Client: This site on a CoA-binding domain-containing protein from Alphaproteobacteria mixes greasy patches with arginines and polar loops. How can a minibinder satisfy them all?

Target: MIHDPITPPSDDDFRRILTRTRTVACVGVSMNTVRPSYYVARYLSLKGKTVIPVNPGHAGKTLFGQTVRASLADIPEPVDMLDIFRRSEAVPEVVDAALEALPGLKVIWMQIGVTHPEAAAKARAAGIEVIQDRCPKIEYQRLFGELRMGGFNTGVISSKL

Starting binder: DEIYEIAKELAYEIYDNESSEGGLSSKIMLEAIKSRFEDEEDKKKVEELFEEVVYEELIGDDQ

Predicted structure:
Amino acid sequence: MIHDPITPPSDDDFRRILTRTRTVACVGVSMNTVRPSYYVARYLSLKGKTVIPVNPGHAGKTLFGQTVRASLADIPEPVDMLDIFRRSEAVPEVVDAALEALPGLKVIWMQIGVTHPEAAAKARAAGIEVIQDRCPKIEYQRLFGELRMGGFNTGVISSKL
Amino acid sequence: DEIYEIAKELAYEIYDNESSEGGLSSKIMLEAIKSRFEDEEDKKKVEELFEEVVYEELIGDDQ
Repeated sequence: MIHDPITPPSDDDFRRILTRTRTVACVGVSMNTVRPSYYVARYLSLKGKTVIPVNPGHAGKTLFGQTVRASLADIPEPVDMLDIFRRSEAVPEVVDAALEALPGLKVIWMQIGVTHPEAAAKARAAGIEVIQDRCPKIEYQRLFGELRMGGFNTGVISSKL
Repeated sequence: DEIYEIAKELAYEIYDNESSEGGLSSKIMLEAIKSRFEDEEDKKKVEELFEEVVYEELIGDDQ
């Protein structure tokens, strides 16, 4: 097991966060369309969120109508949610950067398989809500009473389908 | 490795499909993948590979 048990937020907390969030910074975004680190971000963009991809290895490229940023400090606008697609060991440095660069940040959301209780506690001490080991695409689909984007949940899944 | 490739495909399938009423976490995903194997030795192998599947295939750490 790659994590200890984590208490999830309530469904009401998920609904509030997902409804309220307008601007998302996605750290660790991939250019490979079959990866969740690509298509989760794309999904949020299709749901009307402004999604700012952050990855120093892809800085300057275009995704979701946005320029990929090299760092959180390069984001030119307020961010409501930080969505983290990084190994758990990298989370503390991402949280530290967010606390410095994103003064209006309301939520840090660590993806499935990404957990760091100590970094989560640090962010919470700064007044930021933290979700670990969950996916905003999956929770959105579940909680808003909708089919997934049908078979159009694209860029994931082998040619066997 | 055959078990790895099957676990990878199942992880993507689980990620893509409608989740259960409780949502999806890494623990729920692991148990769902294990349930697709009958052999206890294969289930144990899945447990050993799962962290690699998550980090290499789902997270794709390319920093």

Consultant: Take the binder's mutations round by round, each against the running best. Structures and binding verdicts alike are computed, not measured.

Client: How does tyrosine 15 to histidine, with glutamate 57 to alanine and glycine 60 to arginine, stack up?

Consultant: Ahead in predicted binding, so it becomes the running best. In helix 1, the smaller His15 keeps packing on target Pro36, Tyr39 and Ile138, and hydrogen-bonds to Tyr39 instead of Gln111. The pose shifts, and the backbones of Ala57 and Arg60 bond to target Arg35, despite Arg60's like charge. No single mutation can take the credit.

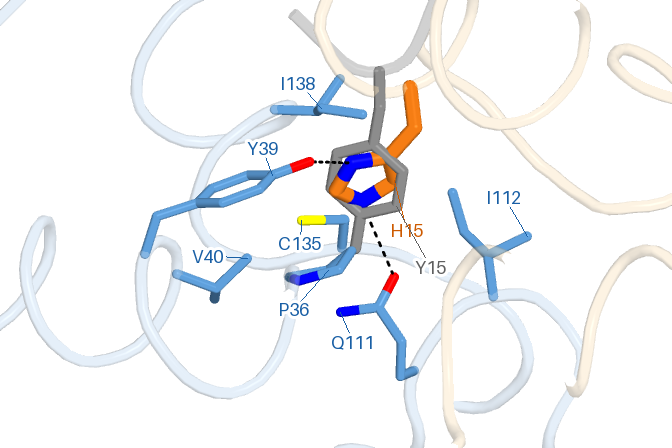
Tyrosine 15 to histidine near target Pro36, Tyr39 and Ile138, with old side chains gray, new ones orange and target residues blue. The close-ups each come from a single predicted structure, whose polar contacts are dashed; the text follows the consensus of the predictions, so the two can differ.

Client: True or false: glutamate 56 to arginine plus glutamine 63 to methionine strengthens binding.

Consultant: False; predicted binding is far weaker, with no reliable pose. Glu56's backbone bonded to target Arg35, and Gln63 rested on target His58. Another arginine near Arg35 may be repelled.

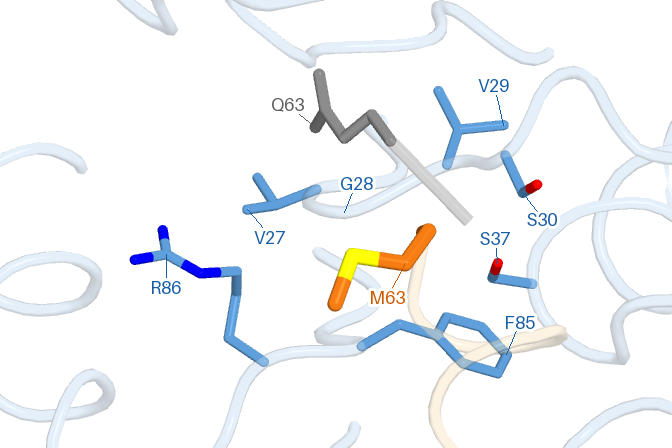
Glutamine 63 to methionine, overlaid on the earlier pose near target Ser30, Phe85 and Arg86.

Client: Would aspartate 61 to threonine, aspartate 62 to valine and glutamine 63 to asparagine loosen the hold?

Consultant: Yes, greatly, in the prediction; no convincing complex forms. In the binder's tail, Asp61 hydrogen-bonded to target Ser30, Asn55 and His58, and Asp62 to Asn32. Branched, uncharged replacements probably suit that polar patch poorly.

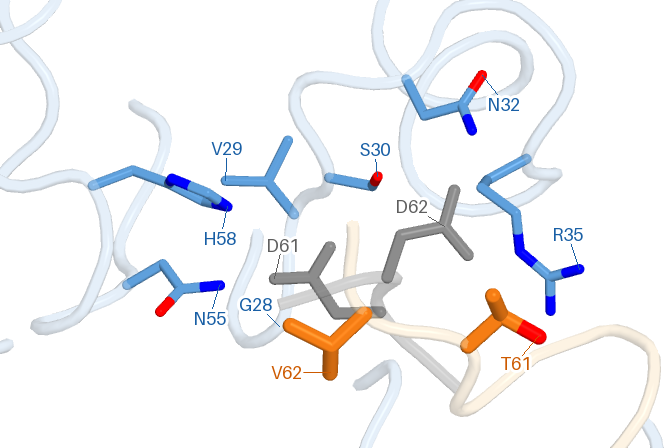
Aspartate 61 to threonine and aspartate 62 to valine, overlaid on the earlier pose near target Ser30, Asn32, Asn55 and His58.

Client: Predict the outcome of glycine 23 to proline with isoleucine 28 to leucine.

Consultant: Complex formation is predicted to be favored, and both carry forward. Gly23 only grazed the target; Pro23 packs on its Phe14 and Arg142 and may stiffen the binder's loop. Position 28 makes no lasting contact either way.

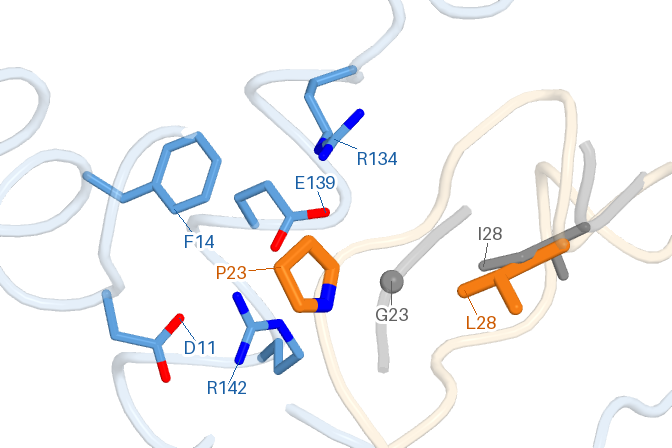
Glycine 23 to proline and isoleucine 28 to leucine, with target Phe14 and Arg142.

Client: How do glutamate 18 to glutamine, serine 19 to isoleucine and glutamate 52 to aspartate compare?

Consultant: Roughly level in predicted binding, so the running best stays. Gln18 trades target Gln141, Leu147 and Arg148 for Ile138, and Ile19 finds no steady partner. The shorter Asp52 loses the salt bridge to target Arg87, which suggests it is dispensable.

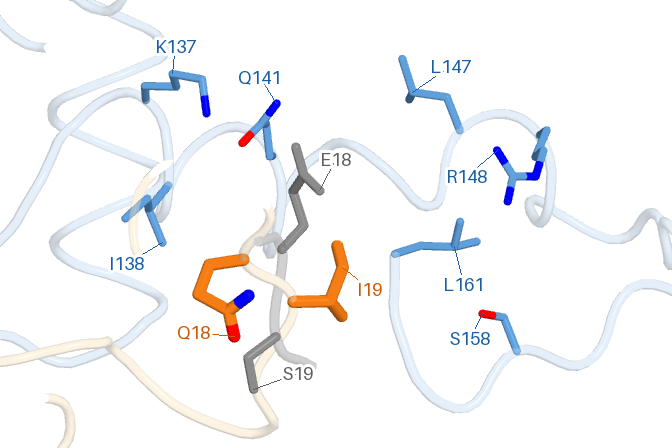
Glutamate 18 to glutamine and serine 19 to isoleucine near target Ile138, Gln141 and Arg148.

Client: True or false: aspartate 16 to methionine, glutamate 18 to tyrosine and methionine 29 to leucine improve binding.

Consultant: True, as modeled, and this is the new running best. Met16 packs on target Tyr39, where Asp16 touched Ser159, and Tyr18 leaves Gln141 for Ile138. Covering greasy surface with less charge plausibly helps. Position 29 still just brushes target Ile112.

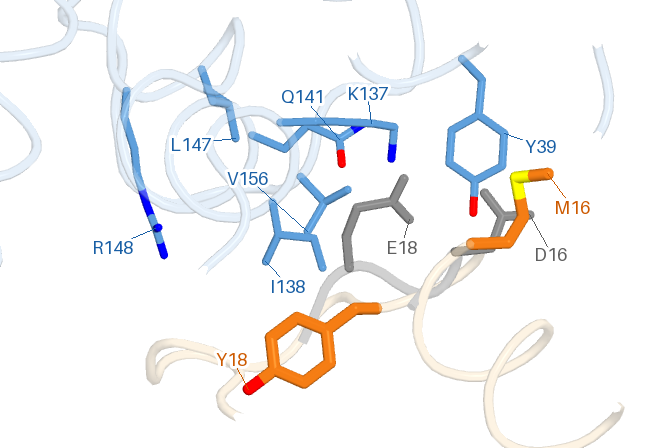
Aspartate 16 to methionine and glutamate 18 to tyrosine near target Tyr39 and Ile138.

Client: Would tyrosine 55 to glutamate and glutamate 56 to glutamine weaken the grip?

Consultant: Yes, sharply; the prediction finds no dependable pose. In helix 3, Tyr55 lay against target Arg87, and Glu56's backbone bonded to Arg35. An opposite charge may be no substitute for a ring's broad face.

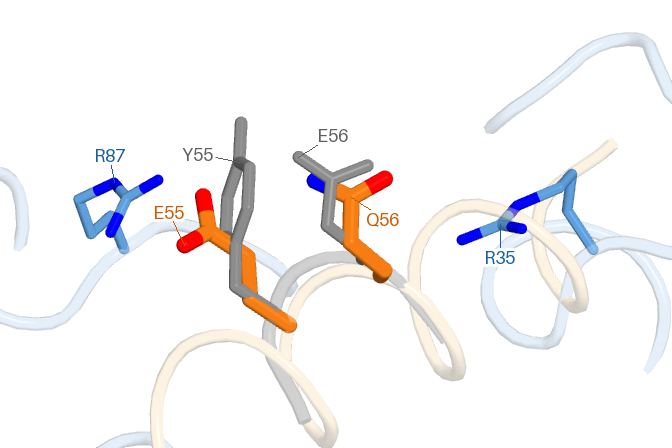
Tyrosine 55 to glutamate and glutamate 56 to glutamine, overlaid on the earlier pose near target Arg35 and Arg87.

Client: What should serine 20 to lysine with leucine 58 to methionine do?

Consultant: Disfavor the modeled complex. Position 20 stays peripheral, but Met58 packs on target Ile112, where Leu58 covered Pro36. The binder's His15 also leaves Pro36, and its Tyr12 loses target Val34 and Tyr39. Leucine's shape may seat this region better.

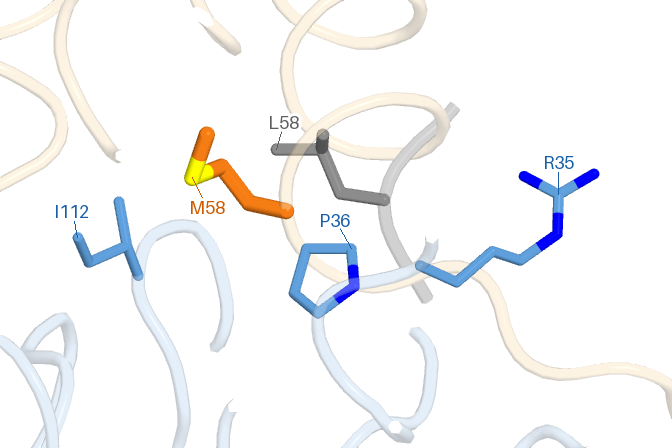
Leucine 58 to methionine near target Arg35, Pro36 and Ile112.

Client: Where do serine 26 to threonine, lysine 27 to arginine and glutamate 52 to serine land?

Consultant: Far behind in predicted binding. In helix 2, Thr26 keeps serine's hydrogen bonds to target Asp133 and adds packing on Ile112, while Arg27 and Ser52 hold nothing. Those contacts hardly explain the drop, though binder Ala57 also loses target Arg35, and Ile59 loses target Phe85.

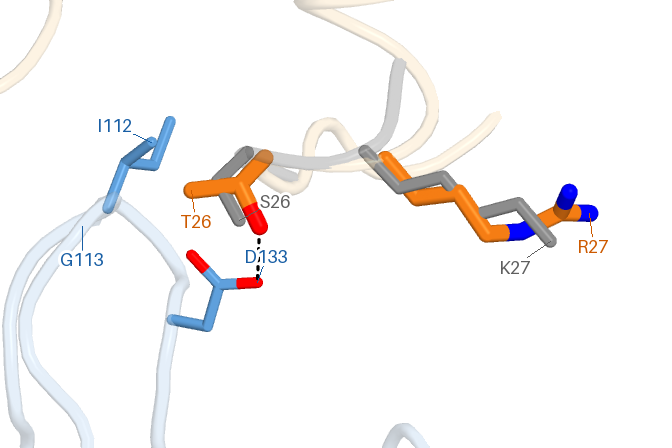
Serine 26 to threonine and lysine 27 to arginine near target Ile112 and Asp133.

Client: True or false: proline 23 to glycine, alanine 57 to glutamate and arginine 60 to glycine tighten binding.

Consultant: False; computed binding is much weaker. These reversions give up packing on target Arg142 and backbone bonds to Arg35, and the pose shifts. That supports the earlier mutations as a group.

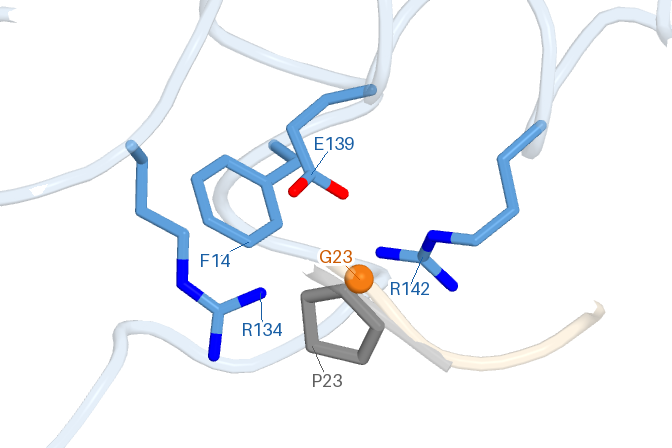
Proline 23 to glycine near target Phe14 and Arg142.

Client: Would you expect leucine 29 to aspartate and leucine 58 to valine to loosen it?

Consultant: Yes, drastically, with no trustworthy pose predicted. Valine may be too short to reach target Pro36 as Leu58 did. Leu29 only skimmed target Ile112, so a charge there might instead upset the binder's fold.

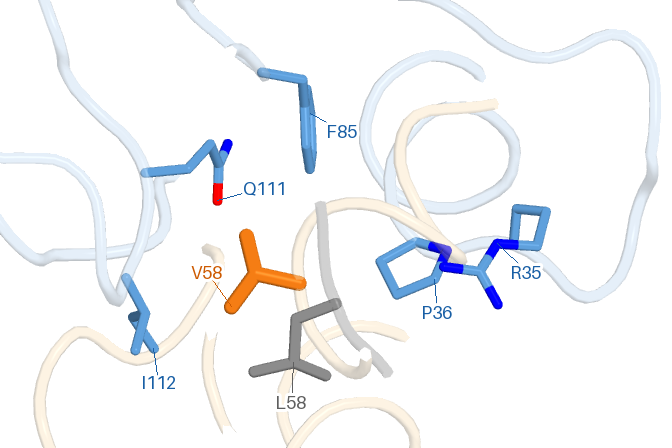
Leucine 58 to valine, overlaid on the earlier pose near target Pro36 and Ile112.

Client: Predict the effect of alanine 57 to aspartate with aspartate 61 to glutamate.

Consultant: Complex formation is predicted to be strongly disfavored, and the pose is uncertain. Ala57's backbone held target Arg35. Glu61 keeps the charge but may overshoot aspartate's partners, target Ser30, Asn55 and His58.

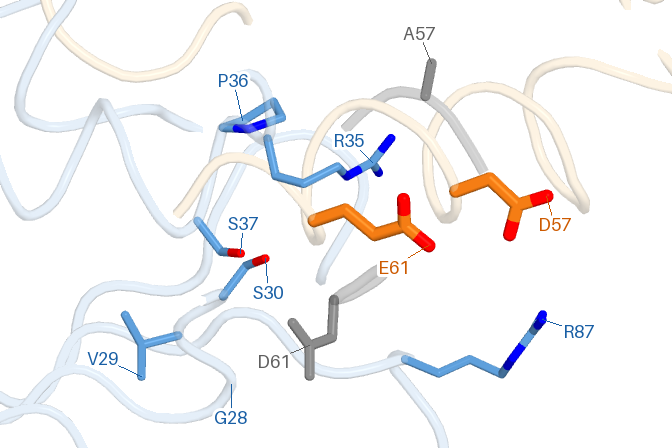
Alanine 57 to aspartate and aspartate 61 to glutamate, overlaid on the earlier pose near target Ser30 and Arg35.

Client: How does glutamate 51 to methionine with aspartate 61 to tyrosine fare?

Consultant: Far behind, without a credible predicted pose. Met51 removes a like charge near target Glu89, but tyrosine is probably too bulky for Asp61's polar niche. Every variant replacing Asp61 has fallen badly, though always alongside other mutations.

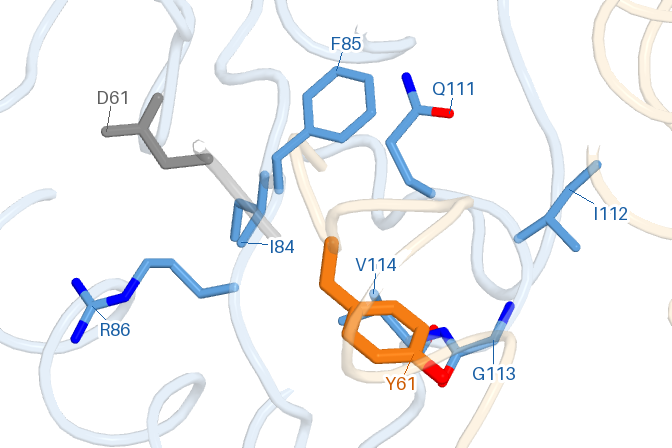
Aspartate 61 to tyrosine, overlaid on the earlier pose near target Phe85 and Arg86.

Client: True or false: serine 20 to glycine and glycine 22 to glutamate strengthen binding.

Consultant: True, by prediction, and both join the running best. Each loop position only grazes target Arg142, before and after, so direct contacts explain little. Binder Pro23 regains target Phe14, lost in round 6, perhaps because the loop settles differently.

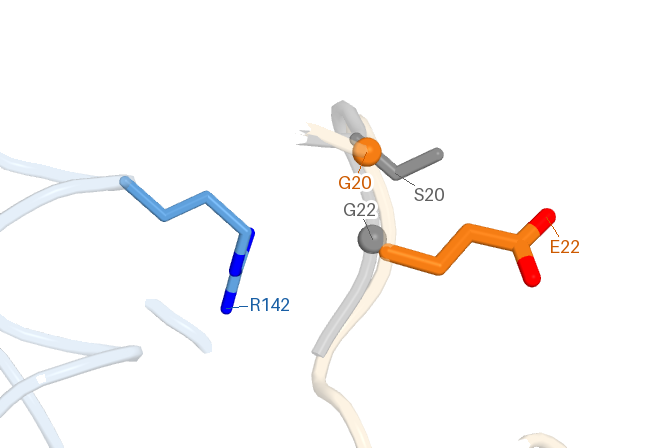
Serine 20 to glycine and glycine 22 to glutamate near target Arg142.

Client: Would serine 25 to aspartate and aspartate 62 to glutamine slacken the hold?

Consultant: Yes, the modeled hold is far looser. Asp25 loses serine's glancing contacts, including target Asp133, which may repel it. Gln62 lets go of target Asn32 and Arg35, the pose shifts, and binder Asp61 loses target Asn55.

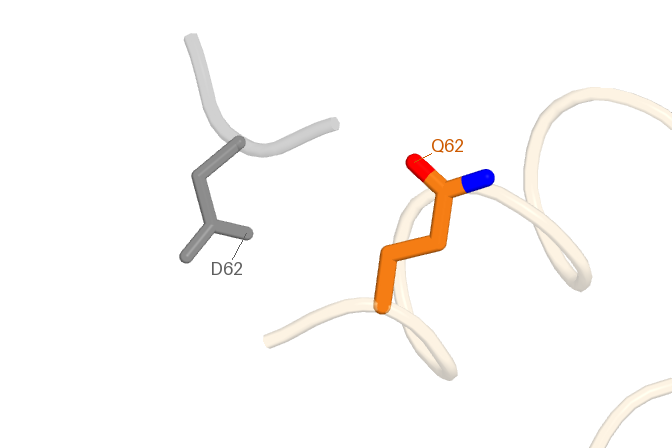
Aspartate 62 to glutamine, with the old binder overlaid on the new pose and no target residue close enough to draw.

Client: What is the forecast for glutamate 21 to methionine with glutamate 52 to asparagine?

Consultant: Complex formation is predicted to be about unchanged, so neither is kept. Met21 preserves the bond to target Arg142, which uses the binder's backbone. Losing Glu52's salt bridge to target Arg87 again seems tolerable.

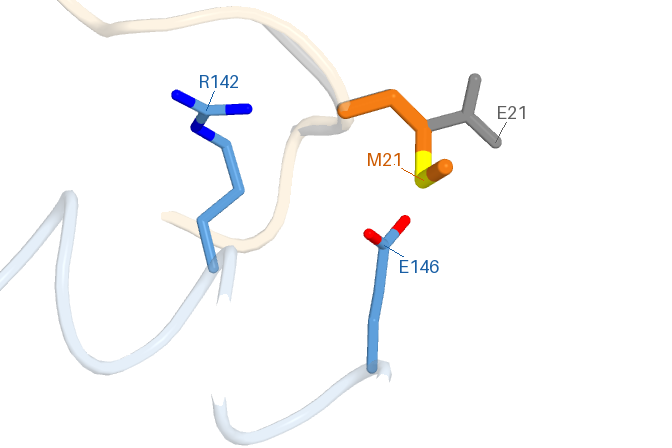
Glutamate 21 to methionine near target Arg142 and Glu146.

Client: Which design is best overall?

Consultant: The one combining rounds 1, 4, 6 and 14, predicted to bind far better than the start: DEIYEIAKELAYEIHMNYSGEEPLSSKLLLEAIKSRFEDEEDKKKVEELFEEVVYEALIRDDQ

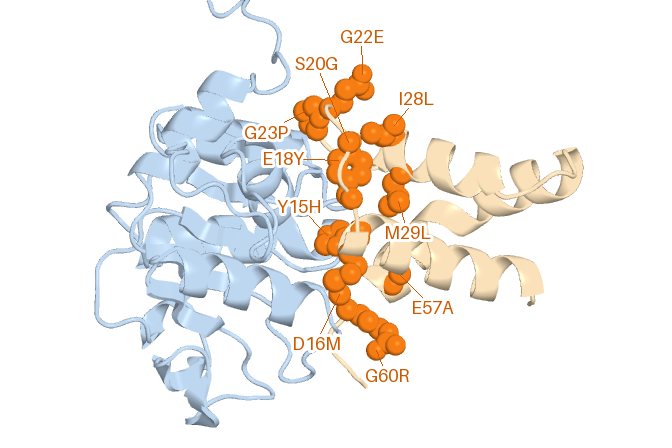
The final complex, target pale blue and binder pale orange, with side chains that differ from the start as orange spheres.

Client: So what does this target want?

Consultant: The predictions favor ring-shaped or greasy side chains at binder positions 12, 15, 16 and 18, covering target Val34, Pro36, Tyr39 and Ile138. They favor Pro23 against target Phe14 and Arg142, Leu24 on target Ile112, and a small hydroxyl at 26 for target Asp133.

Further along, they favor aromatic Tyr55 on target Arg87, Leu58 on target Pro36, Ile59 on target Phe85, and backbone bonds from 56, 57 and 60 to target Arg35. Short acids at 61 and 62 suit the target's polar loops, while 21 and 52 look tolerant. With the caution that mutations came in groups, avoid acids at 25, 29, 55 and 57, replacing Glu56 or Leu58, and altering the tail's aspartates.